# A nanobody and its interface with a bacterial UspA domain

The target is a bacterial UspA domain-containing protein: MKILVGYDGSKVAEEAVKLAQKHGHAFKAEIYILTSLMQSPTLKKEDIDKAESKLEKLRTAFKIDDIPCETQASVNFQSPGEHLVYYAKDNNIDEIIIGVRRRSKVGKMVFGSTAQYVILEAPCPVLAVK

The starting nanobody, numbered sequentially along its chain: QVQLQESGGGLVQPGGSLRLSCSASGSTFGVTIMGWYRQALGKQRELVANIDLNGNSLYIDSVKGRFTISRDNAKNMVYLQMNSLKPEDTAVYFCNAIRQTFRPRAKIYFYWGQGTQVTVSS

Computed backbone of the complex, before any changes:
Amino acid sequence: MKILVGYDGSKVAEEAVKLAQKHGHAFKAEIYILTSLMQSPTLKKEDIDKAESKLEKLRTAFKIDDIPCETQASVNFQSPGEHLVYYAKDNNIDEIIIGVRRRSKVGKMVFGSTAQYVILEAPCPVLAVK
Amino acid sequence: QVQLQESGGGLVQPGGSLRLSCSASGSTFGVTIMGWYRQALGKQRELVANIDLNGNSLYIDSVKGRFTISRDNAKNMVYLQMNSLKPEDTAVYFCNAIRQTFRPRAKIYFYWGQGTQVTVSS
């Protein structure tokens, strides 16, 4: 069983990692943690280095916990949601876990574009964690 | 290692055009993004434009509509067509390549050319 976690360093992404850890034990799953960095005029190598450092810390924590884990950062013109869906298809992912924050407008609840895209387009079940 | 070689810089009058070229050599597998940065005297290096393997491109607002980036994937070349040049476009232009493989734990590497001077002056 292969579980993909979308990780952007947010509090809700940390909750997604915690759930992936539980599922890694419960299902003896392989964990894949992806940080998708969207190309922009303000993206710097420092941002990439920080993402890679954080991912390495996560990989090490899963290794200590005896759960197979691989991590990857990448720079893409595609949105993070598009990249997660593509990665899931290309790597035969069985489950995607993403953190979501409830965003509200007056009279409406709106999810972020990454969460909306992944939920609608993923080739597998998606767990949204708050 | 990826080596980048720029050409096409020079002196041009306002309103003129230049075409920059950059070739990549060495370990070019995984060079998914190529582009151009510039550094004017006394300023930080800034993105100008970049382009991926599929032709998706990004431009900073100040050059949009005047500059066009393109690449030849088979030749590992990237080009910057600069039209309607202004004095504020005067800078050293650096070719950039981002090497990344989509393998687990693969690192992302930035490579830079030596730079080519573009001067826009009367």
């Amino acid at each position: 069983m292969k579980i993909l976690v979308g990780y952007d360093g947010s509090k809700v992404a940390e909750e997604a990692v915690k759930l992936a850890q539980k599922h890694g034990h419960a299902f003896k799953a392989e964990i894949y943690i992806l940080t998708s960095l969207m190309q922009s005029p303000t993206l710097k190598k420092e941002d990439i280095d920080k993402a890679e450092s954080k991912l390495e810390k996560l990989r090490t924590a899963f290794k200590i916990d005896d759960i197979p884990c691989e991590t990857q950062a990448s720079v893409n013109f595609q949105s993070p949601g598009e990249h997660l869906v593509y990665y899931a298809k290309d790597n035969n992912i069985d489950e995607i876990i993403i953190g979501v924050r409830r965003r509200s407008k007056v009279g409406k609840m709106v999810f972020g574009s990454t969460a909306q895209y992944v939920i609608l387009e993923a080739p597998c079940p998606v767990l949204a964690v708050k | 290692q990826v080596q980048l070689q720029e050409s096409g810089g020079g002196l041009v009058q306002p309103g003129g055009s230049l075409r920059l070229s950059c070739s990549a050599s060495g370990s070019t597998f995984g060079v998914t993004i190529m582009g151009w940065y510039r550094q004017a005297l006394g300023k930080q290096r800034e993105l100008v434009a970049n382009i991926d393997l599929n032709g998706n491109s990004l431009y900073i607002d100040s050059v949009k509509g005047r500059f066009t980036i393109s690449r030849d994937n088979a030749k590992n070349m990237v080009y910057l067509q600069m039209n309607s040049l202004k004095p504020e476009d005067t800078a050293v232009y650096f070719c950039n390549a981002i090497r990344q493989t989509f393998r687990p734990r693969a690192k992302i590497y930035f490579y830079w050319g030596q730079g080519t001077q573009v001067t826009v002056s009367s």

All structures and binding effects here are computed, not measured.

## The CDR3 loop

Round 1 applies F102Y+P104Y to the binder, which is predicted to bind more tightly and becomes the baseline. Tyr102 rests against target Gln72 but gives up Phe102's backbone hydrogen bond to it, while Tyr104 only grazes target Glu70. Elsewhere, binder Lys107 gains a salt bridge to target Glu52, and binder Leu58 and Ala106 add packing, although binder Arg103 and Arg105 lose backbone hydrogen bonds. The benefit may come from the loop resettling.

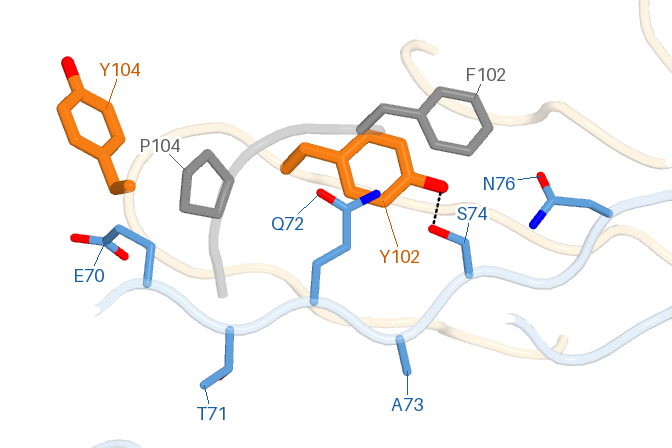
F102Y+P104Y near target Glu70, Gln72 and Ser74, with old side chains gray, new ones orange and target residues blue. Here and below, any dashes link polar atoms that lie close in one sampled model; the text counts only contacts that most of the models share.

## Binder Arg105 and the target's loops

In round 2, the N50W+R105D variant is predicted to bind far less strongly than the baseline, and is dropped. Binder Asn50 had touched target Gln39, and binder Arg105 had formed a salt bridge with target Glu56. The variant cannot be placed reliably, so crowding by tryptophan and repulsion of aspartate are only plausible causes.

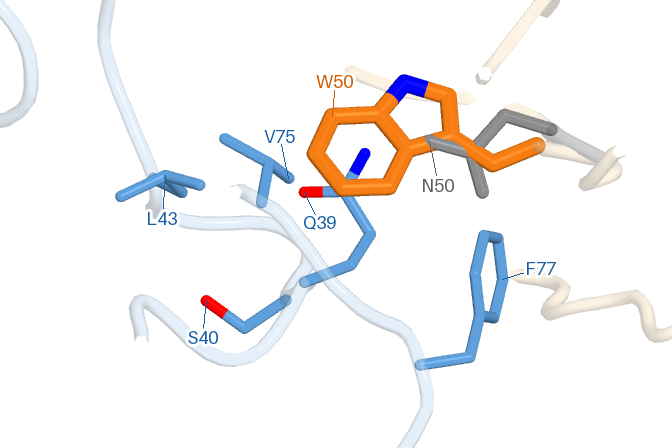
N50W, laid onto the baseline's pose, near target Gln39, Ser40 and Phe77.

Round 3 tests I33L+R105D, and the computed verdict is a large loss. In CDR1, Leu33 covers target Val75 and Phe77 as isoleucine did, whereas binder Asp105 keeps no stable contact. The charge reversal, which removes the salt bridge, is the likelier cause.

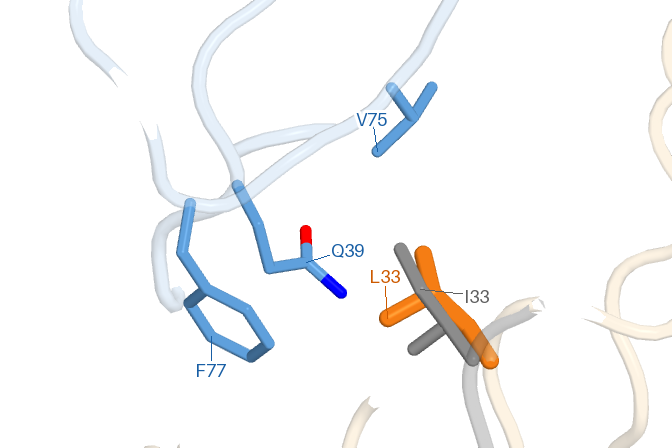
I33L beside target Val75 and Phe77.

## CDR3 along the target's strand

In round 4, the modelled grip of the Y102M+A106S variant loosens. Binder Met102 trades tyrosine's packing against target Gln72 for a backbone hydrogen bond, and binder Ser106 loses alanine's contact with that same glutamine. Binder Lys107 also loses its salt bridge, and binder Asn50 leaves target Gln39. The new bond apparently cannot repay these losses.

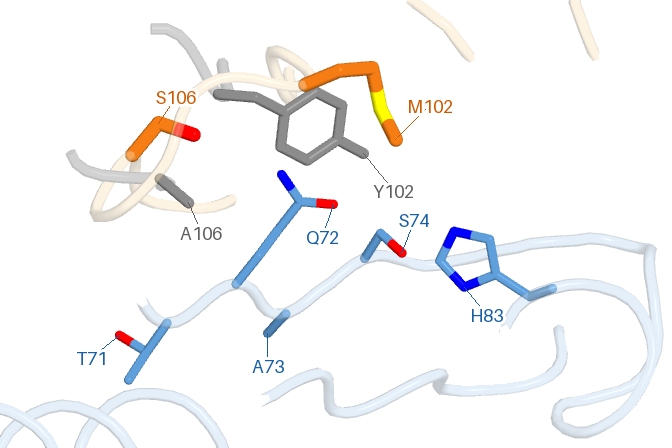
Y102M+A106S near target Thr71, Gln72 and Ser74.

What Y104R+I108M produces in round 5 is much weaker predicted binding, with no dependable pose. Binder Tyr104 had little contact to lose, but binder Ile108 had nestled against target Ile48, Ala73 and Ser74. Flexible methionine may fit that largely nonpolar patch less well than branched isoleucine, though the added charge could also matter.

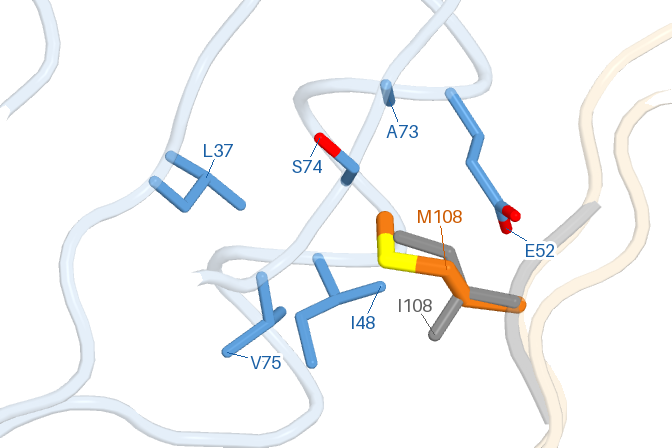
I108M among target Ile48, Glu52, Ala73 and Ser74.

With L58T+Q100E, in round 6, the binder is expected to hold the target far more loosely. In CDR2, Leu58 had spanned target Gln39, Ser40, Pro41 and Phe77, while Gln100 in CDR3 had hydrogen-bonded to the backbone of target Val75. No trustworthy pose emerges, but threonine offers less nonpolar surface, and glutamate puts a charge where a neutral amide sat.

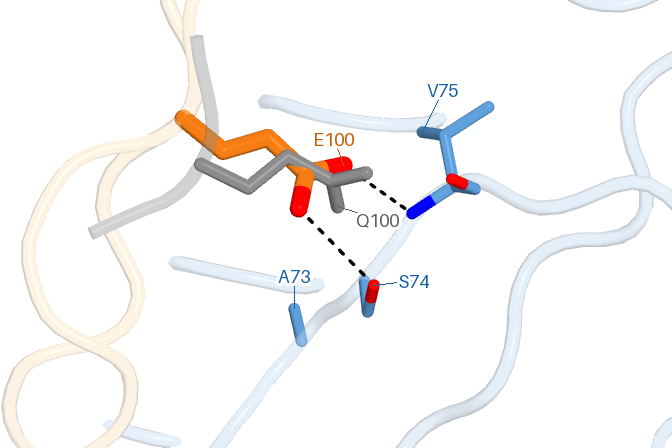
Q100E beside target Ala73, Ser74 and Val75.

## Around target Gln39, Gln72 and Tyr87

In round 7, it seems from the prediction that the N50S+Y102S variant binds more strongly, and it becomes the baseline. Binder Ser50 keeps asparagine's contact with target Gln39 and adds a hydrogen bond, while binder Ser102 bonds to target Gln72 through its backbone. Binder Tyr104 now lies against target Tyr32 and Glu70 and hydrogen-bonds to target Tyr87, although binder Ala106 loses its packing and Lys107 its salt bridge. A smaller residue at 102 may let Tyr104 settle, but neither substitution is tested alone.

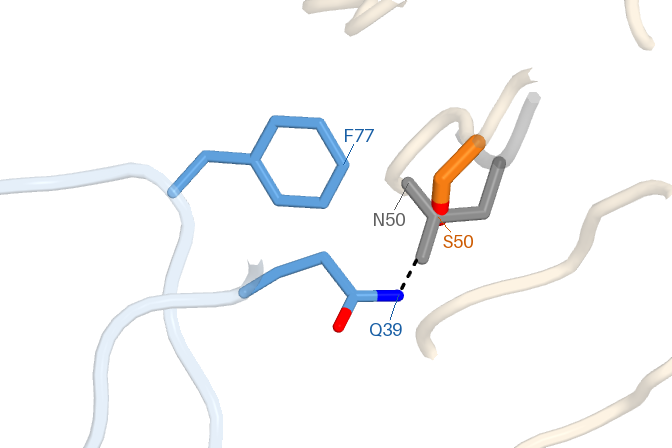
N50S beside target Gln39 and Phe77.

Round 8 brings Y104G+A106L, and the computed verdict is a loss. Binder Gly104 forfeits tyrosine's contacts with target Tyr32, Glu70, Gln72 and Tyr87, while binder Leu106, like alanine, merely brushes target Glu52. Backbone hydrogen bonds from binder Ser102 and Arg105 vanish too, suggesting that glycine leaves the loop less well ordered.

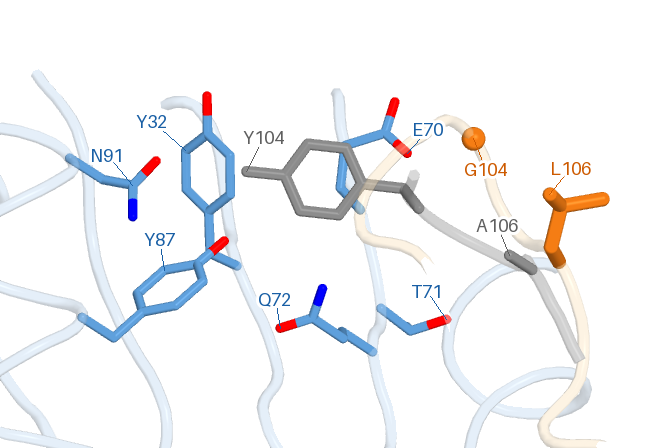
Y104G+A106L near target Tyr32, Glu70, Gln72 and Tyr87.

## Target Phe77 and the neighboring strand

In round 9, the predicted grip of the I33R+D52R variant loosens sharply, leaving no credible pose. Binder Ile33 and Asp52 had both leaned on target Phe77, with Ile33 also covering target Val75. Long, positively charged side chains probably suit this hydrophobic patch poorly and may repel each other.

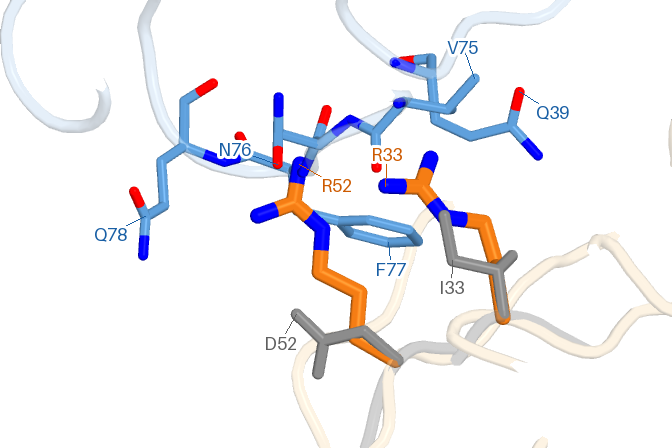
I33R+D52R, laid onto the baseline's pose, near target Val75 and Phe77.

What L58P+R105K yields in round 10 is much weaker modelled binding. Binder Pro58 retains target Phe77 but loses target Gln39 and Ser40. In this baseline, binder Arg105 forms a salt bridge with target Glu70, pairs backbones with target Thr71 and lies against target Arg59 despite their like charges. Lysine sustains none of this, so positive charge alone may be insufficient, although proline could also be shifting the binder.

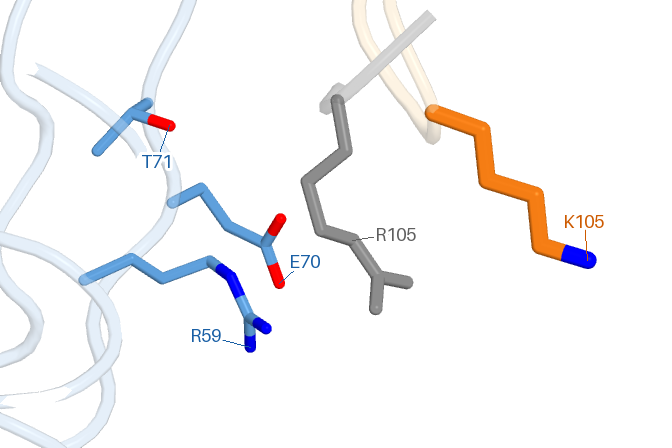
R105K near target Arg59, Glu70 and Thr71.

With D52N+Y104G, in round 11, the binder is predicted to attach more loosely. Binder Asn52 touches target Phe77 as aspartate did. Binder Gly104 again gives up the ring's packing and hydrogen bond, and binder Arg105 again loses its backbone bond to target Thr71. The repetition points toward the missing tyrosine.

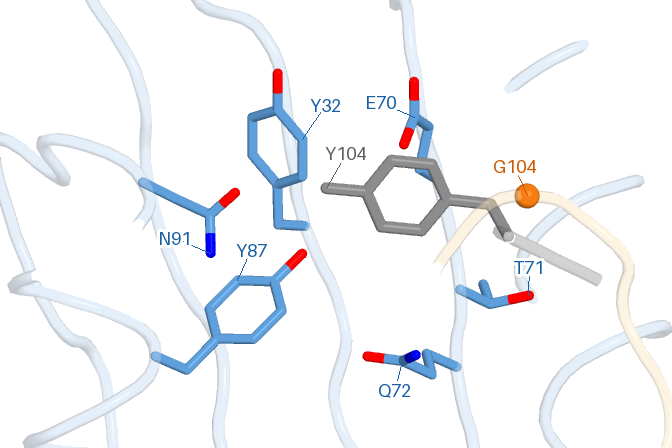
Y104G near target Tyr32, Glu70, Thr71 and Tyr87.

In round 12, the L58H+Q100A variant appears in the model to bind far less strongly than the baseline. Its placement is uncertain, so only the old contacts offer clues. Histidine is more polar than the leucine that covered target Gln39, Ser40 and Phe77, and alanine lacks the amide that bonded to target Val75.

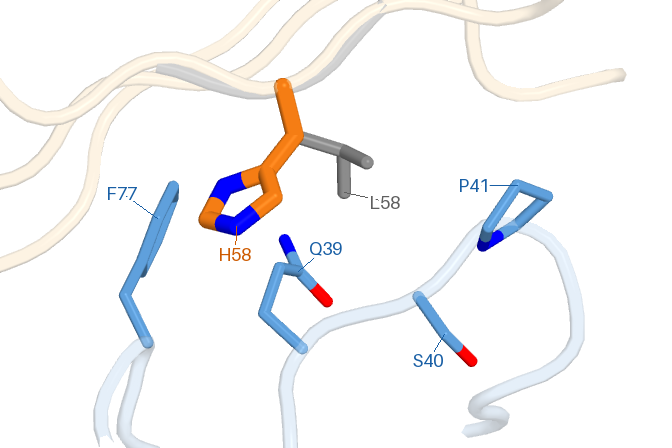
L58H, laid onto the baseline's pose, near target Gln39, Ser40 and Phe77.

Round 13 tests S50N+K107S, and the computed verdict is a large loss. Restoring binder Asn50 removes the hydrogen bond to target Gln39, while binder Ser107 replaces lysine's packing against target Glu52 with a backbone bond. Binder Tyr104 also slips off target Tyr32 and Tyr87. This undoes much of round 7 and hints that the sites are coupled, though either substitution could be responsible.

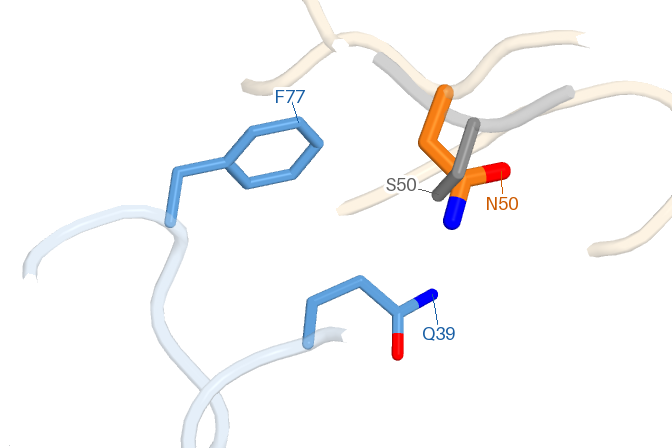
S50N beside target Gln39 and Phe77.

In round 14, the expected grip of the D52W+R103S variant loosens. Binder Trp52 keeps the contact with target Phe77 and adds target Asn76, while binder Ser103, like arginine, hardly reaches target Gln72. These contacts do not explain the loss.

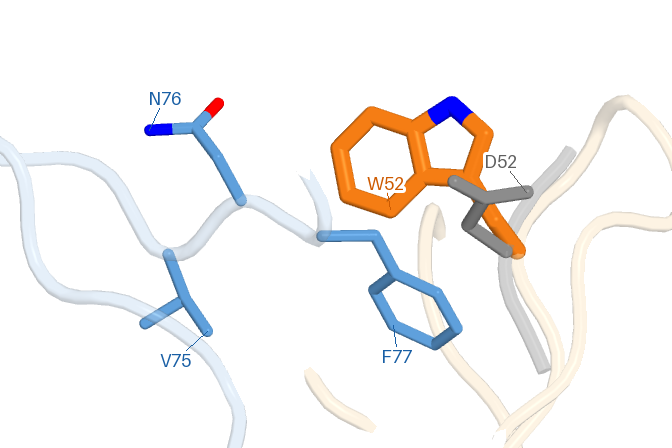
D52W beside target Val75, Asn76 and Phe77.

What I33Y+R103L gives in round 15 is much weaker predicted binding, without a reliable pose. Tyrosine may be too bulky for the place binder Ile33 occupies against target Val75 and Phe77. Binder Arg103 had only skimmed target Gln72, yet both variants that replace it fare worse, so an indirect role is possible.

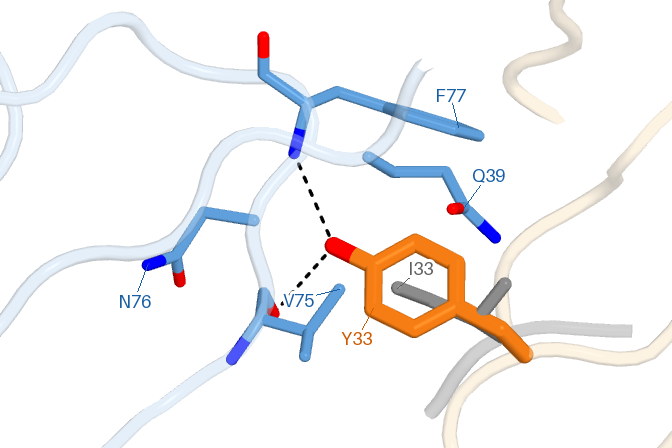
I33Y near target Gln39, Val75 and Phe77.

With L58D+I108F, in round 16, the binder is computed to bind far more loosely, and its position is unresolved. Aspartate puts a charge where binder Leu58 met target Phe77. Phenylalanine puts a rigid ring where binder Ile108 fitted against target Ile48, Ala73 and Ser74. Either could spoil the packing.

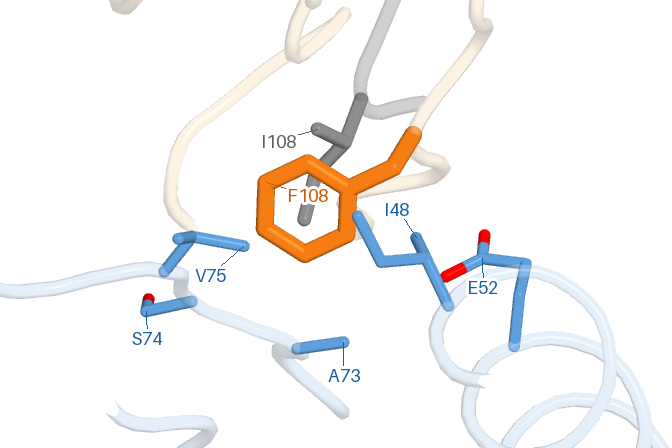
I108F among target Ile48, Glu52, Ala73 and Ser74.

## The whole interface

The best predicted design comes from round 7 and carries N50S+F102S+P104Y relative to the start: QVQLQESGGGLVQPGGSLRLSCSASGSTFGVTIMGWYRQALGKQRELVASIDLNGNSLYIDSVKGRFTISRDNAKNMVYLQMNSLKPEDTAVYFCNAIRQTSRYRAKIYFYWGQGTQVTVSS

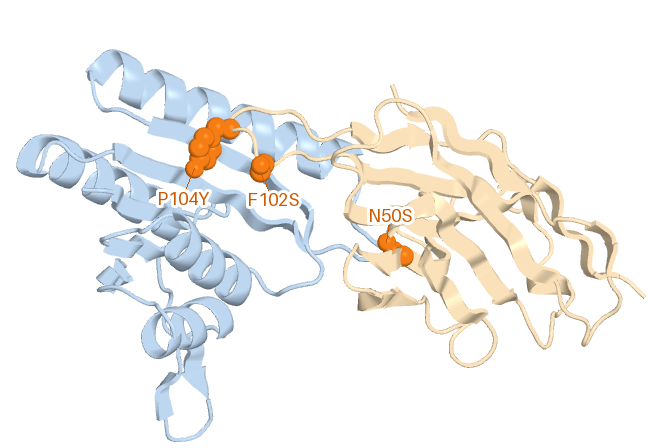
The final complex, with the target pale blue, the binder pale orange and the side chains that differ from the start as orange spheres.

The predictions favor a CDR3 that follows the target's strand from Glu70 to Val75. On the binder, that means a neutral amide at 100, a tyrosine at 104 reaching target Tyr32 and Tyr87, an arginine at 105 paired with a target glutamate, and a branched aliphatic residue at 108 against target Ile48. They also favor aliphatic side chains at binder positions 33 and 58 around target Phe77, and small serines at 50 and 102 beside target Gln39 and Gln72.

They disfavor glycine at binder position 104, aspartate or lysine at 105, bulky replacements at 33, 50, 52 or 108, and polar residues or proline at 58. Because every substitution is tested with a partner, these preferences are inferences, firmest where separate rounds lose the same contacts.